Interviewer: The target is a VCBS repeat-containing protein from an unclassified Sphingomonas: MIPFLAVALSLASLPSVSGDFDHDGKRDTAEVVKAAEGYKLLLRRGAALGKPLTLMSLADPANFYLGTAQSGEFATACGKGFGARGMRCNRPRVTLKGNELAFGFREASDGVAIWKGGRFDLVWLTD

The starting nanobody, numbered sequentially, is: QVQLQESGGGLVQAGGSLRLSCAASGNTDSLFRVGWYRQAPGKEREFVAAIGLFDFEFYADSVKGRFTISRDNAKNTVYLQMNSLKPEDTAVYYCASGRGRYWGQGTQVTVSS

The two are predicted to dock like this:
């Protein structure tokens, strides 16, 4: 009897998360996809499914994660003193409503994407 | 300055459980991420689990489903609940923060068959 249930090792899937990232009441989806060179983080707004936004490019998605933010007031990375020496910190703090797209690298930096009238601003919270 | 102190290691039979603690003290205001690493004799140190911003949890594939990380901010303590332990989990376990700037002294976990 040949078993039909061969154990298929699942391939590591690229990160994906859904939520209301632009706070318009419609479900949005963020996902990492392959690009011609490397990868990119795409966001598909529920209000504009045919017009995905490219939020960033990634050379290697290893250790990259997606999630949703908690609400509250947070110091940004530059507000905590991280960043290039001599650079001004134009946004030392942010206020999050909760459920903003969070992203980062498991062993390094964390950020959020904040909807601002037609685009997402990417704000790093840790280095 | 941050000081990290592990506790909770010991000898346990295969299939058993242990709970490790990592207590942080000093200037902890900027600690967003605490991780557990382990090093078995003759091996390089490897990542086990971490808890980060917004309490996101991260696990090495070898421990997913068996280990659970958690944090008590009031006590400045991170916990690693280790269930279904196997002999290959035998190692010195270290907690770390600050992108490797701060390390505890380590706690031995020995899993006998």
């Amino acid at each position: 009897m040949i078993p039909f249930l061969a154990v298929a090792l699942s391939l590591a899937s690229l990160p994906s998360v859904s939520g209301d990232f632009d706070h318009d009441g419609k479900r949005d989806t963020a996902e990492v996809v392959k690009a011609a060179e490397g990868y990119k983080l795409l966001l598909r707004r529920g209000a504009a499914l045919g017009k995905p936004l490219t939020l960033m490019s990634l050379a290697d998605p290893a250790n990259f994660y997606l999630g949703t933010a908690q609400s509250g007031e947070f110091a940004t990375a530059c507000g905590k003193g991280f960043g290039a020496r001599g650079m001004r910190c134009n946004r030392p703090r942010v206020t999050l409503k909760g459920n903003e797209l969070a992203f980062g690298f498991r062993e390094a930096s964390d950020g959020v994407a904040i909807w601002k009238g037609g685009r997402f601003d990417l704000v790093w919270l840790t280095d | 300055q941050v000081q990290l102190q592990e506790s909770g290691g010991g000898l346990v039979q295969a299939g058993g459980s242990l709970r490790l603690s990592c207590a942080a003290s000093g200037n902890t205001d900027s600690l967003f991420r605490v991780g557990w690493y382990r090093q078995a004799p003759g091996k390089e140190r490897e990542f086990v689990a971490a808890i980060g911003l917004f309490d996101f949890e991260f696990y090495a594939d070898s421990v997913k489903g068996r280990f659970t990380i958690s944090r008590d901010n009031a006590k400045n303590t991170v916990y690693l609940q280790m269930n279904s332990l196997k002999p290959e989990d035998t190692a010195v376990y270290y907690c770390a923060s600050g992108r490797g700037r701060y390390w505890g002294q380590g706690t031995q976990v020995t899993v006998s068959s």

Designer: Every structure and binding outcome here comes from computation rather than experiment.

Interviewer: In the model, does R101N in CDR3 tighten or loosen the complex?

Designer: Neither; predicted binding is about the same, so the starting design remains the incumbent. Neither arginine nor asparagine at binder position 101 makes a steady target contact.

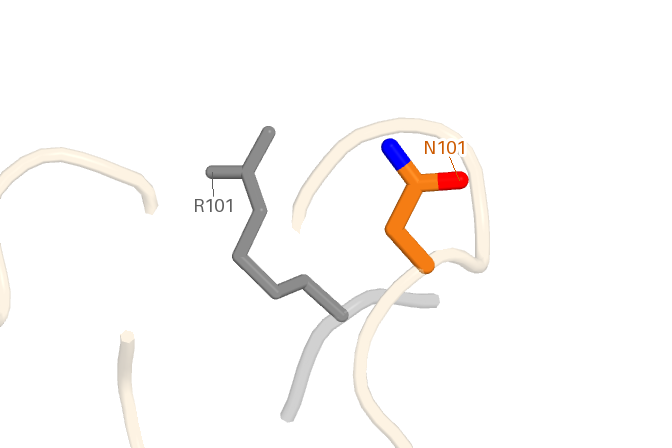
R101N has no target residue near enough to draw; close-ups show the old side chain gray, the new one orange and target residues blue. Here and below, any dashes link polar atoms that lie close in one sampled model; the text counts only contacts that most of the models share.

Interviewer: So if I introduce F54Y in CDR2, does predicted binding go down?

Designer: Yes, it drops. The binder's Phe54 sits in a largely hydrophobic patch that includes the target's Ala69, Phe74, Leu96, Ala102, Val112 and Leu125. With tyrosine, no reliable binding arrangement emerges. The patch probably cannot accommodate the added hydroxyl.

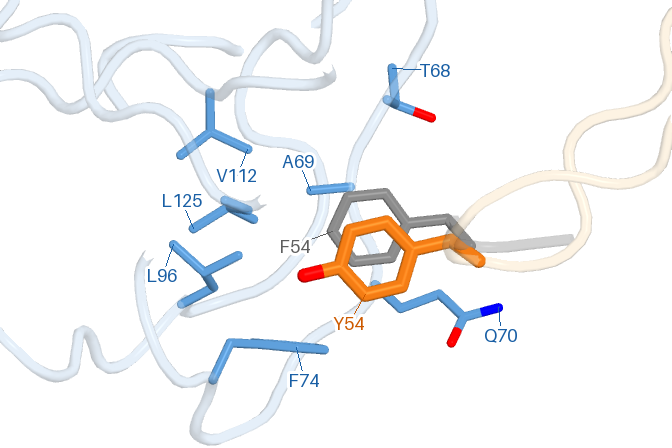
F54Y, laid onto the earlier pose, with target residues including Phe74, Leu96, Val112 and Leu125.

Interviewer: Does F32E in CDR1 weaken or strengthen the modelled association?

Designer: It strengthens it, making this variant the incumbent. The binder's Phe32 lies against the target's Lys80 and Thr126, whereas glutamate forms a salt bridge with that lysine. The binder's Arg33 also gains a hydrogen bond to the target's Phe105 backbone. A flexible, charged side chain may suit this spot better than an aromatic ring.

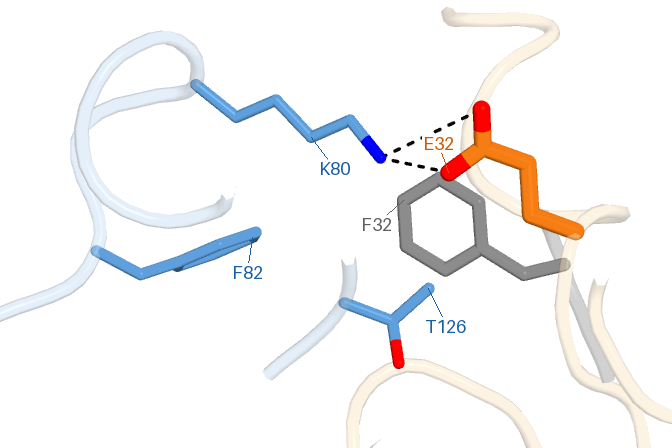
F32E with target Lys80, Phe82 and Thr126.

Interviewer: Does L53V in CDR2 tighten or loosen the computed complex?

Designer: It tightens it considerably, and joins F32E in the incumbent. Valine keeps leucine's contacts with the target's Asp110 and Leu125, trades Thr126 for Phe74, and hydrogen-bonds to Asp110 through its own backbone. The shorter side chain may let the loop settle closer. Elsewhere, the binder's Leu31 backbone gains a hydrogen bond to target Lys80, while binder Tyr37 loses one to target Glu107.

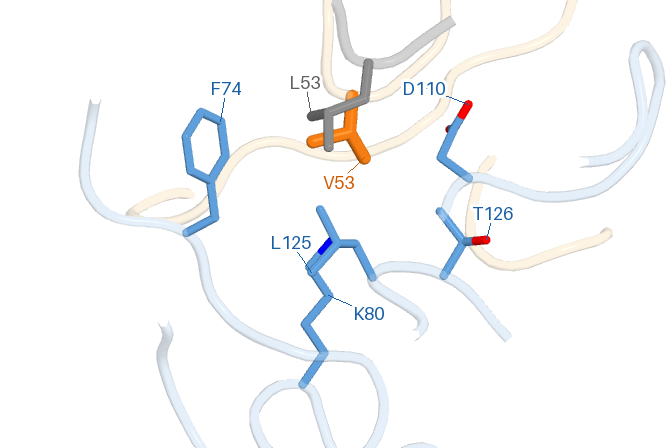
L53V with target Phe74, Lys80, Asp110, Leu125 and Thr126.

Interviewer: If I introduce F56Y, also in CDR2, does predicted binding fall?

Designer: No, it holds steady, and the incumbent stays. The binder's Phe56 rests on Tyr65 and Gly67 in a target strand. Tyrosine gives up Tyr65 but hydrogen-bonds to the target's Thr68 backbone, apparently an even exchange.

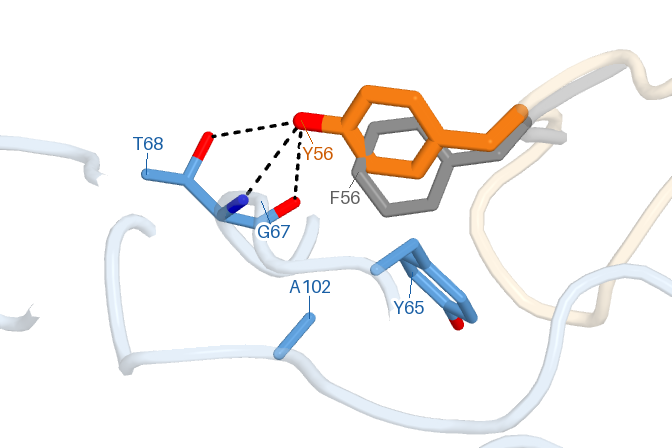
F56Y with target Tyr65, Gly67, Thr68 and Ala102.

Interviewer: Does F58W, further along CDR2, weaken or strengthen the predicted association?

Designer: It weakens it sharply. Like phenylalanine, tryptophan lies against the target's Tyr65 and Arg106, but the binder's Leu31 and Glu32 lose contacts with target Lys80. The larger ring may shift the binder, though the contacts alone don't explain so large a drop.

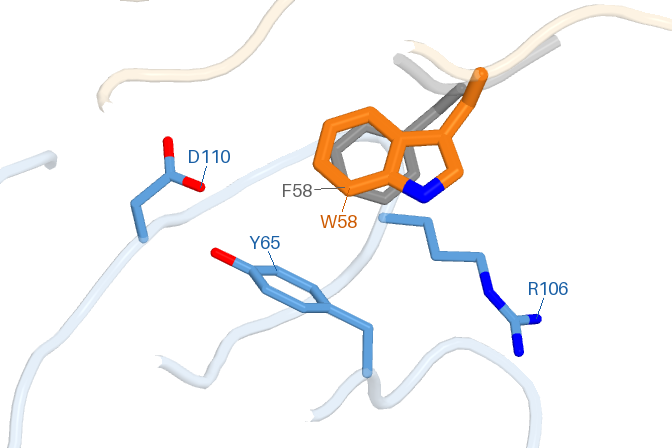
F58W with target Tyr65, Arg106 and Asp110.

Interviewer: In the model, does S30Y in CDR1 make the complex tighter or looser?

Designer: Neither, so it isn't kept. The binder's Ser30 only grazes the target's Ala75 and Lys80. Tyrosine reaches target Lys80 and Phe82 and hydrogen-bonds to the Lys80 backbone, but the binder's Leu31 and Glu32 lose their hold on that lysine. The gains and losses seem to cancel.

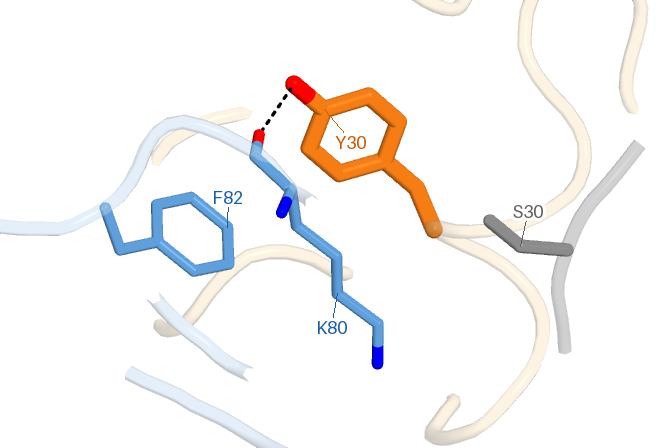
S30Y with target Lys80 and Phe82, the old binder laid onto the new pose.

Interviewer: So if I introduce F58I, does computed binding go down?

Designer: Yes, steeply, and the model finds no convincing way to dock this variant. Isoleucine is hydrophobic but lacks the flat face that the binder's Phe58 offers the target's Tyr65 and Arg106. Together with F58W, that suggests both ring shape and size matter.

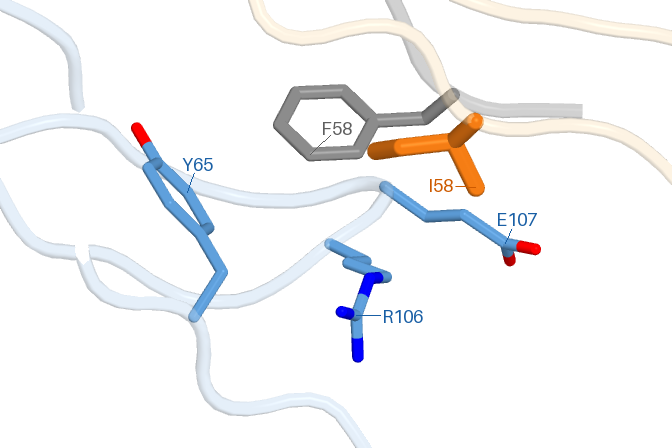
F58I with target Tyr65, Arg106 and Glu107.

Interviewer: Does G52S in CDR2 weaken or strengthen the modelled association?

Designer: It does neither, and the incumbent stands. The binder's Gly52 just brushes the target's Asp110, and serine brushes Tyr65 as well. Binder Val53 loses contact with target Phe74, at no evident cost.

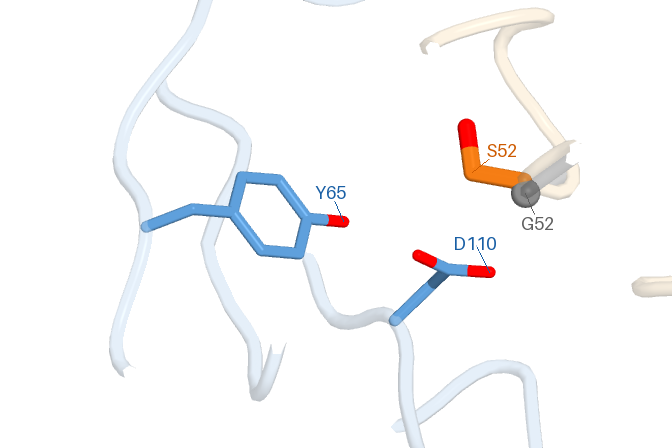
G52S with target Tyr65 and Asp110.

Interviewer: Does R101I tighten or loosen the predicted complex?

Designer: Neither, so arginine stays. In the incumbent, the binder's Arg101 now touches the target's Phe82 and forms a salt bridge with Asp127. Isoleucine keeps only the Phe82 contact, which suggests that the charge pair contributes little.

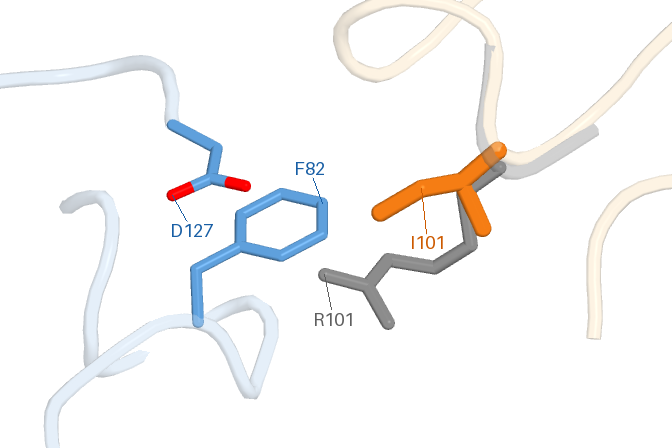
R101I with target Phe82 and Asp127.

Interviewer: With F56M, does predicted binding go down?

Designer: No, it holds level, leaving the incumbent in place. Methionine covers the same target residues as phenylalanine, Tyr65 and Gly67, so an aromatic ring seems unnecessary here.

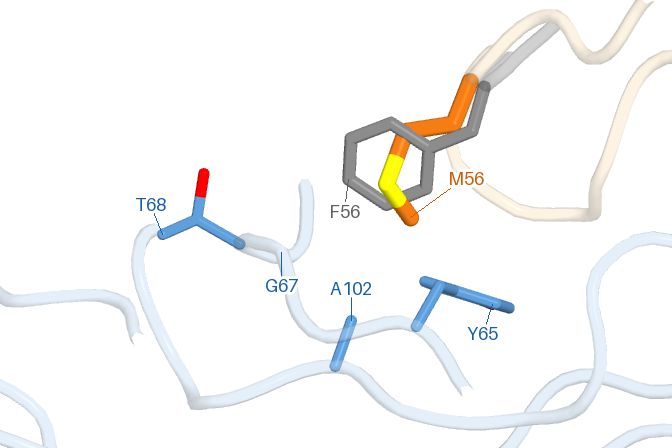
F56M with target Tyr65, Gly67, Thr68 and Ala102.

Interviewer: Does G52P weaken or strengthen the computed association?

Designer: It does neither, and glycine stays. Proline makes only glancing contact with the target's Tyr65 and Asp110, but its rigid backbone appears to reshape the loop. The binder's Val53 gains a backbone hydrogen bond to target Gln70, while its Phe54 leaves target Phe74, Leu96 and Val112 and meets Asp110. The contacts don't show why that loss is tolerated.

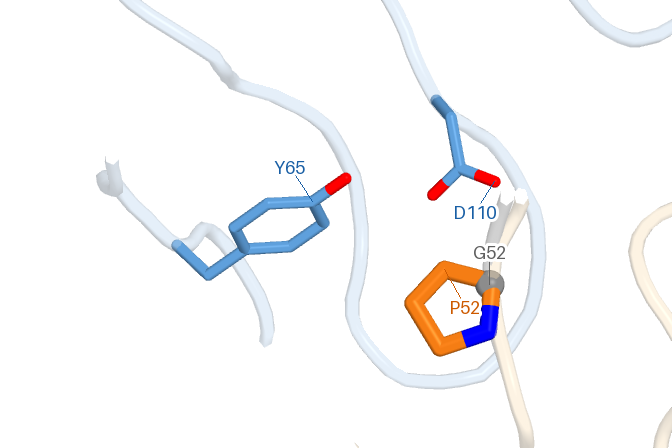
G52P with target Tyr65 and Asp110.

Interviewer: In the model, does S30G tighten or loosen the complex?

Designer: Neither, and the incumbent is unchanged. Like serine, glycine hardly touches the target's Lys80. The backbone hydrogen bond from binder Leu31 to that lysine disappears, so it seems dispensable.

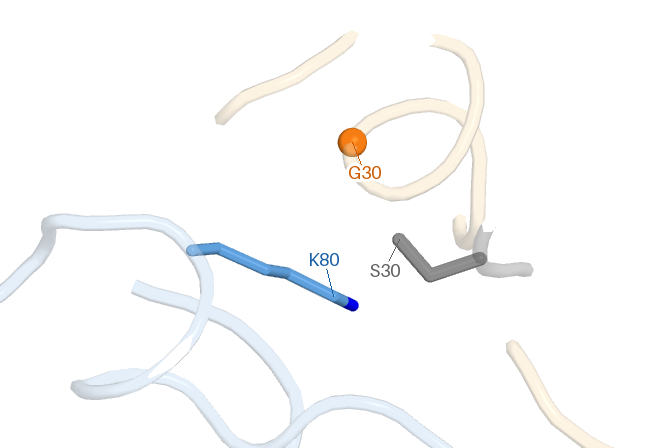
S30G with target Lys80, the old binder laid onto the new pose.

Interviewer: If I introduce R33T in CDR1, does predicted binding drop?

Designer: Yes, by a large margin. The binder's Arg33 hydrogen-bonds to the backbone of the target's Arg106 and Ser109, lies along Ala108 and Thr126, and forms a salt bridge with Asp110. Threonine yields no dependable pose, presumably because a short, neutral side chain cannot sustain that network.

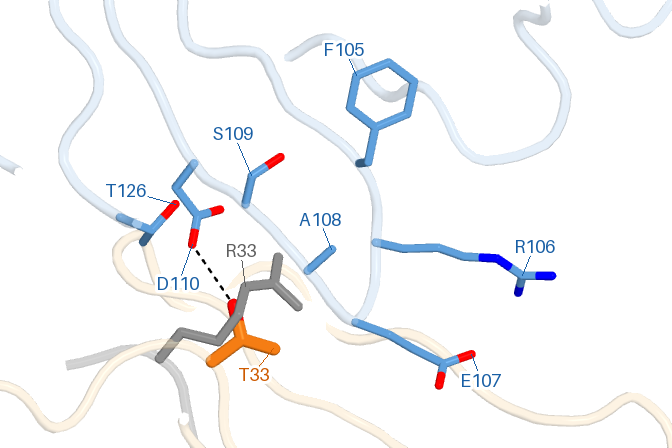
R33T with the target stretch from Phe105 to Asp110, and Thr126.

Interviewer: Does F56Q weaken or strengthen the modelled association?

Designer: It does neither, so phenylalanine stays. Glutamine retains the target's Tyr65, loses Gly67 and hydrogen-bonds to the Thr68 backbone. Aromatic, aliphatic and polar side chains all seem able to find partners on this strand.

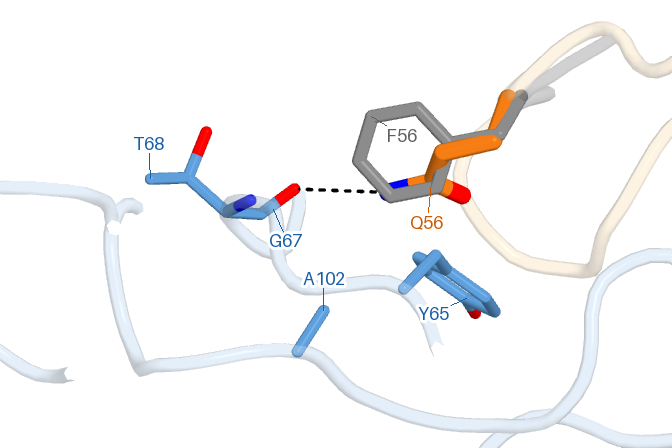
F56Q with target Tyr65, Gly67, Thr68 and Ala102.

Interviewer: Does R99G in CDR3 tighten or loosen the computed complex?

Designer: It tightens it, and this variant becomes the incumbent. The binder's Arg99 rests against the target's Asp127, which glycine scarcely reaches. Binder Lys64 also ends up near target Arg106, a pairing of like charges. The contacts don't explain the gain; less bulk or a more flexible loop might help.

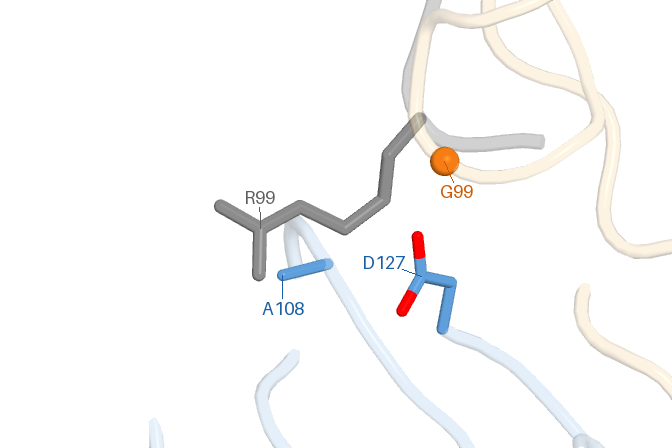
R99G with target Ala108 and Asp127.

Interviewer: So if I introduce S30L, does predicted binding go down?

Designer: Yes, it drops. Leucine reaches the target's Lys80 and Phe82, but the binder's Leu31 and Glu32 lose contacts with Lys80, and Leu31 also leaves target Phe74. Tyrosine causes a similar disturbance but hydrogen-bonds to the Lys80 backbone, a compensation that leucine's side chain cannot offer. That may account for the difference.

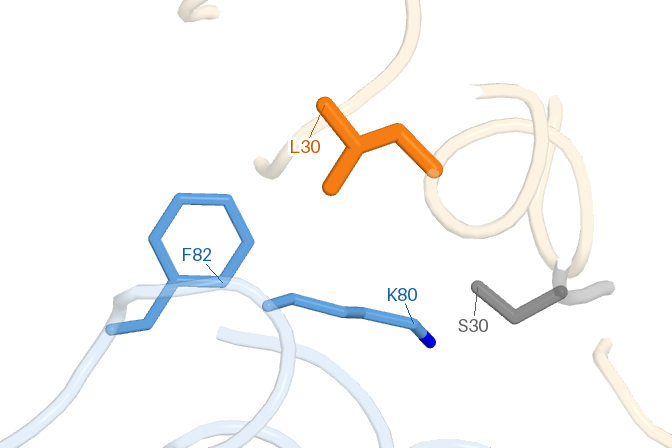
S30L with target Lys80 and Phe82, the old binder laid onto the new pose.

Interviewer: Does G52A weaken or strengthen the predicted association?

Designer: It does neither, and isn't carried forward. Alanine, like serine and proline, only skims the target's Tyr65 and Asp110. The binder's Leu31 and Glu32 lose the same contacts as with S30L, so those losses alone probably don't explain that variant's drop.

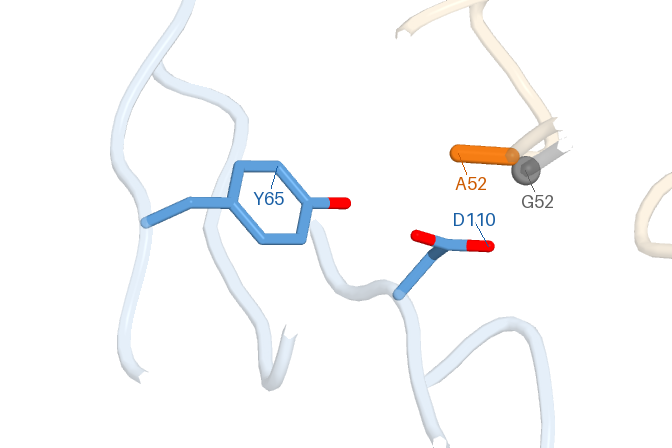
G52A with target Tyr65 and Asp110.

Interviewer: In the model, does E32M tighten or loosen the complex?

Designer: Neither, so glutamate stays. In the incumbent, the binder's Glu32 simply lies against the target's Lys80, while methionine contacts target Phe82 instead. The charge seems dispensable by now, and F32E may owe some of its benefit to removing the ring.

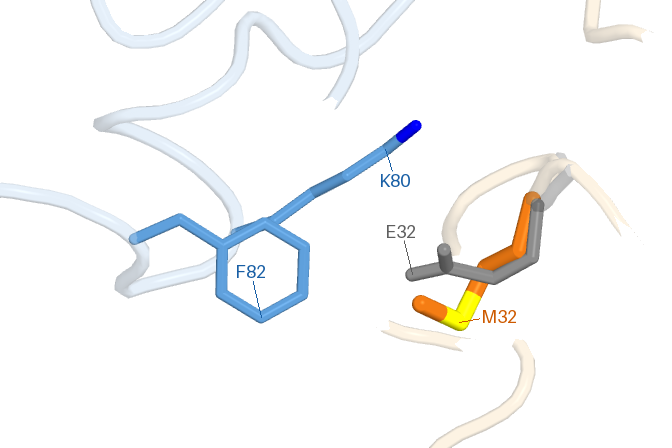
E32M with target Lys80 and Phe82.

Interviewer: Which design comes out best overall?

Designer: The F32E/L53V/R99G variant, predicted to bind far better than the start, with a confidently modelled interface: QVQLQESGGGLVQAGGSLRLSCAASGNTDSLERVGWYRQAPGKEREFVAAIGVFDFEFYADSVKGRFTISRDNAKNTVYLQMNSLKPEDTAVYYCASGGGRYWGQGTQVTVSS

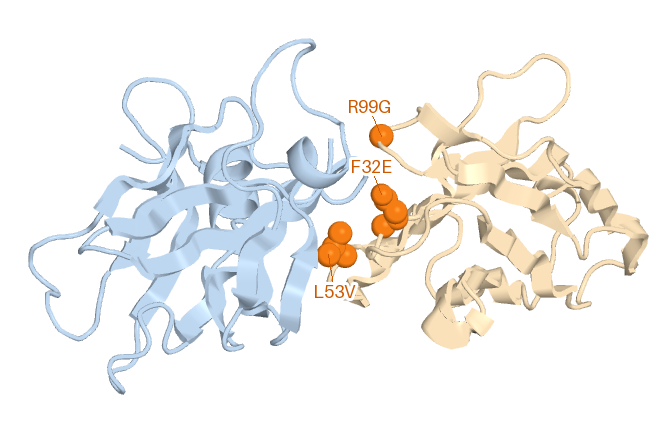
The final complex, with the target pale blue, the binder pale orange and the side chains that differ from the start as orange spheres.

Interviewer: What does this target want from a binder?

Designer: The predictions favor an interface carried by the binder's CDR1 and CDR2. Arg33 supplies a long, positive side chain for the target's Asp110 and the backbone from Phe105 to Ser109. Phe54 offers a nonpolar ring to the patch around target Phe74, Leu96 and Val112, and Phe58 a modestly sized ring to target Tyr65 and Arg106. Compact valine suits binder position 53, beside target Asp110 and Leu125.

At the binder's other positions, the predictions favor a flexible side chain at 32, either glutamate or methionine, and glycine over arginine at 99. Positions 52, 56 and 101 tolerate the replacements tried. The models argue against threonine at 33, an added hydroxyl at 54, tryptophan or isoleucine at 58, and leucine at 30.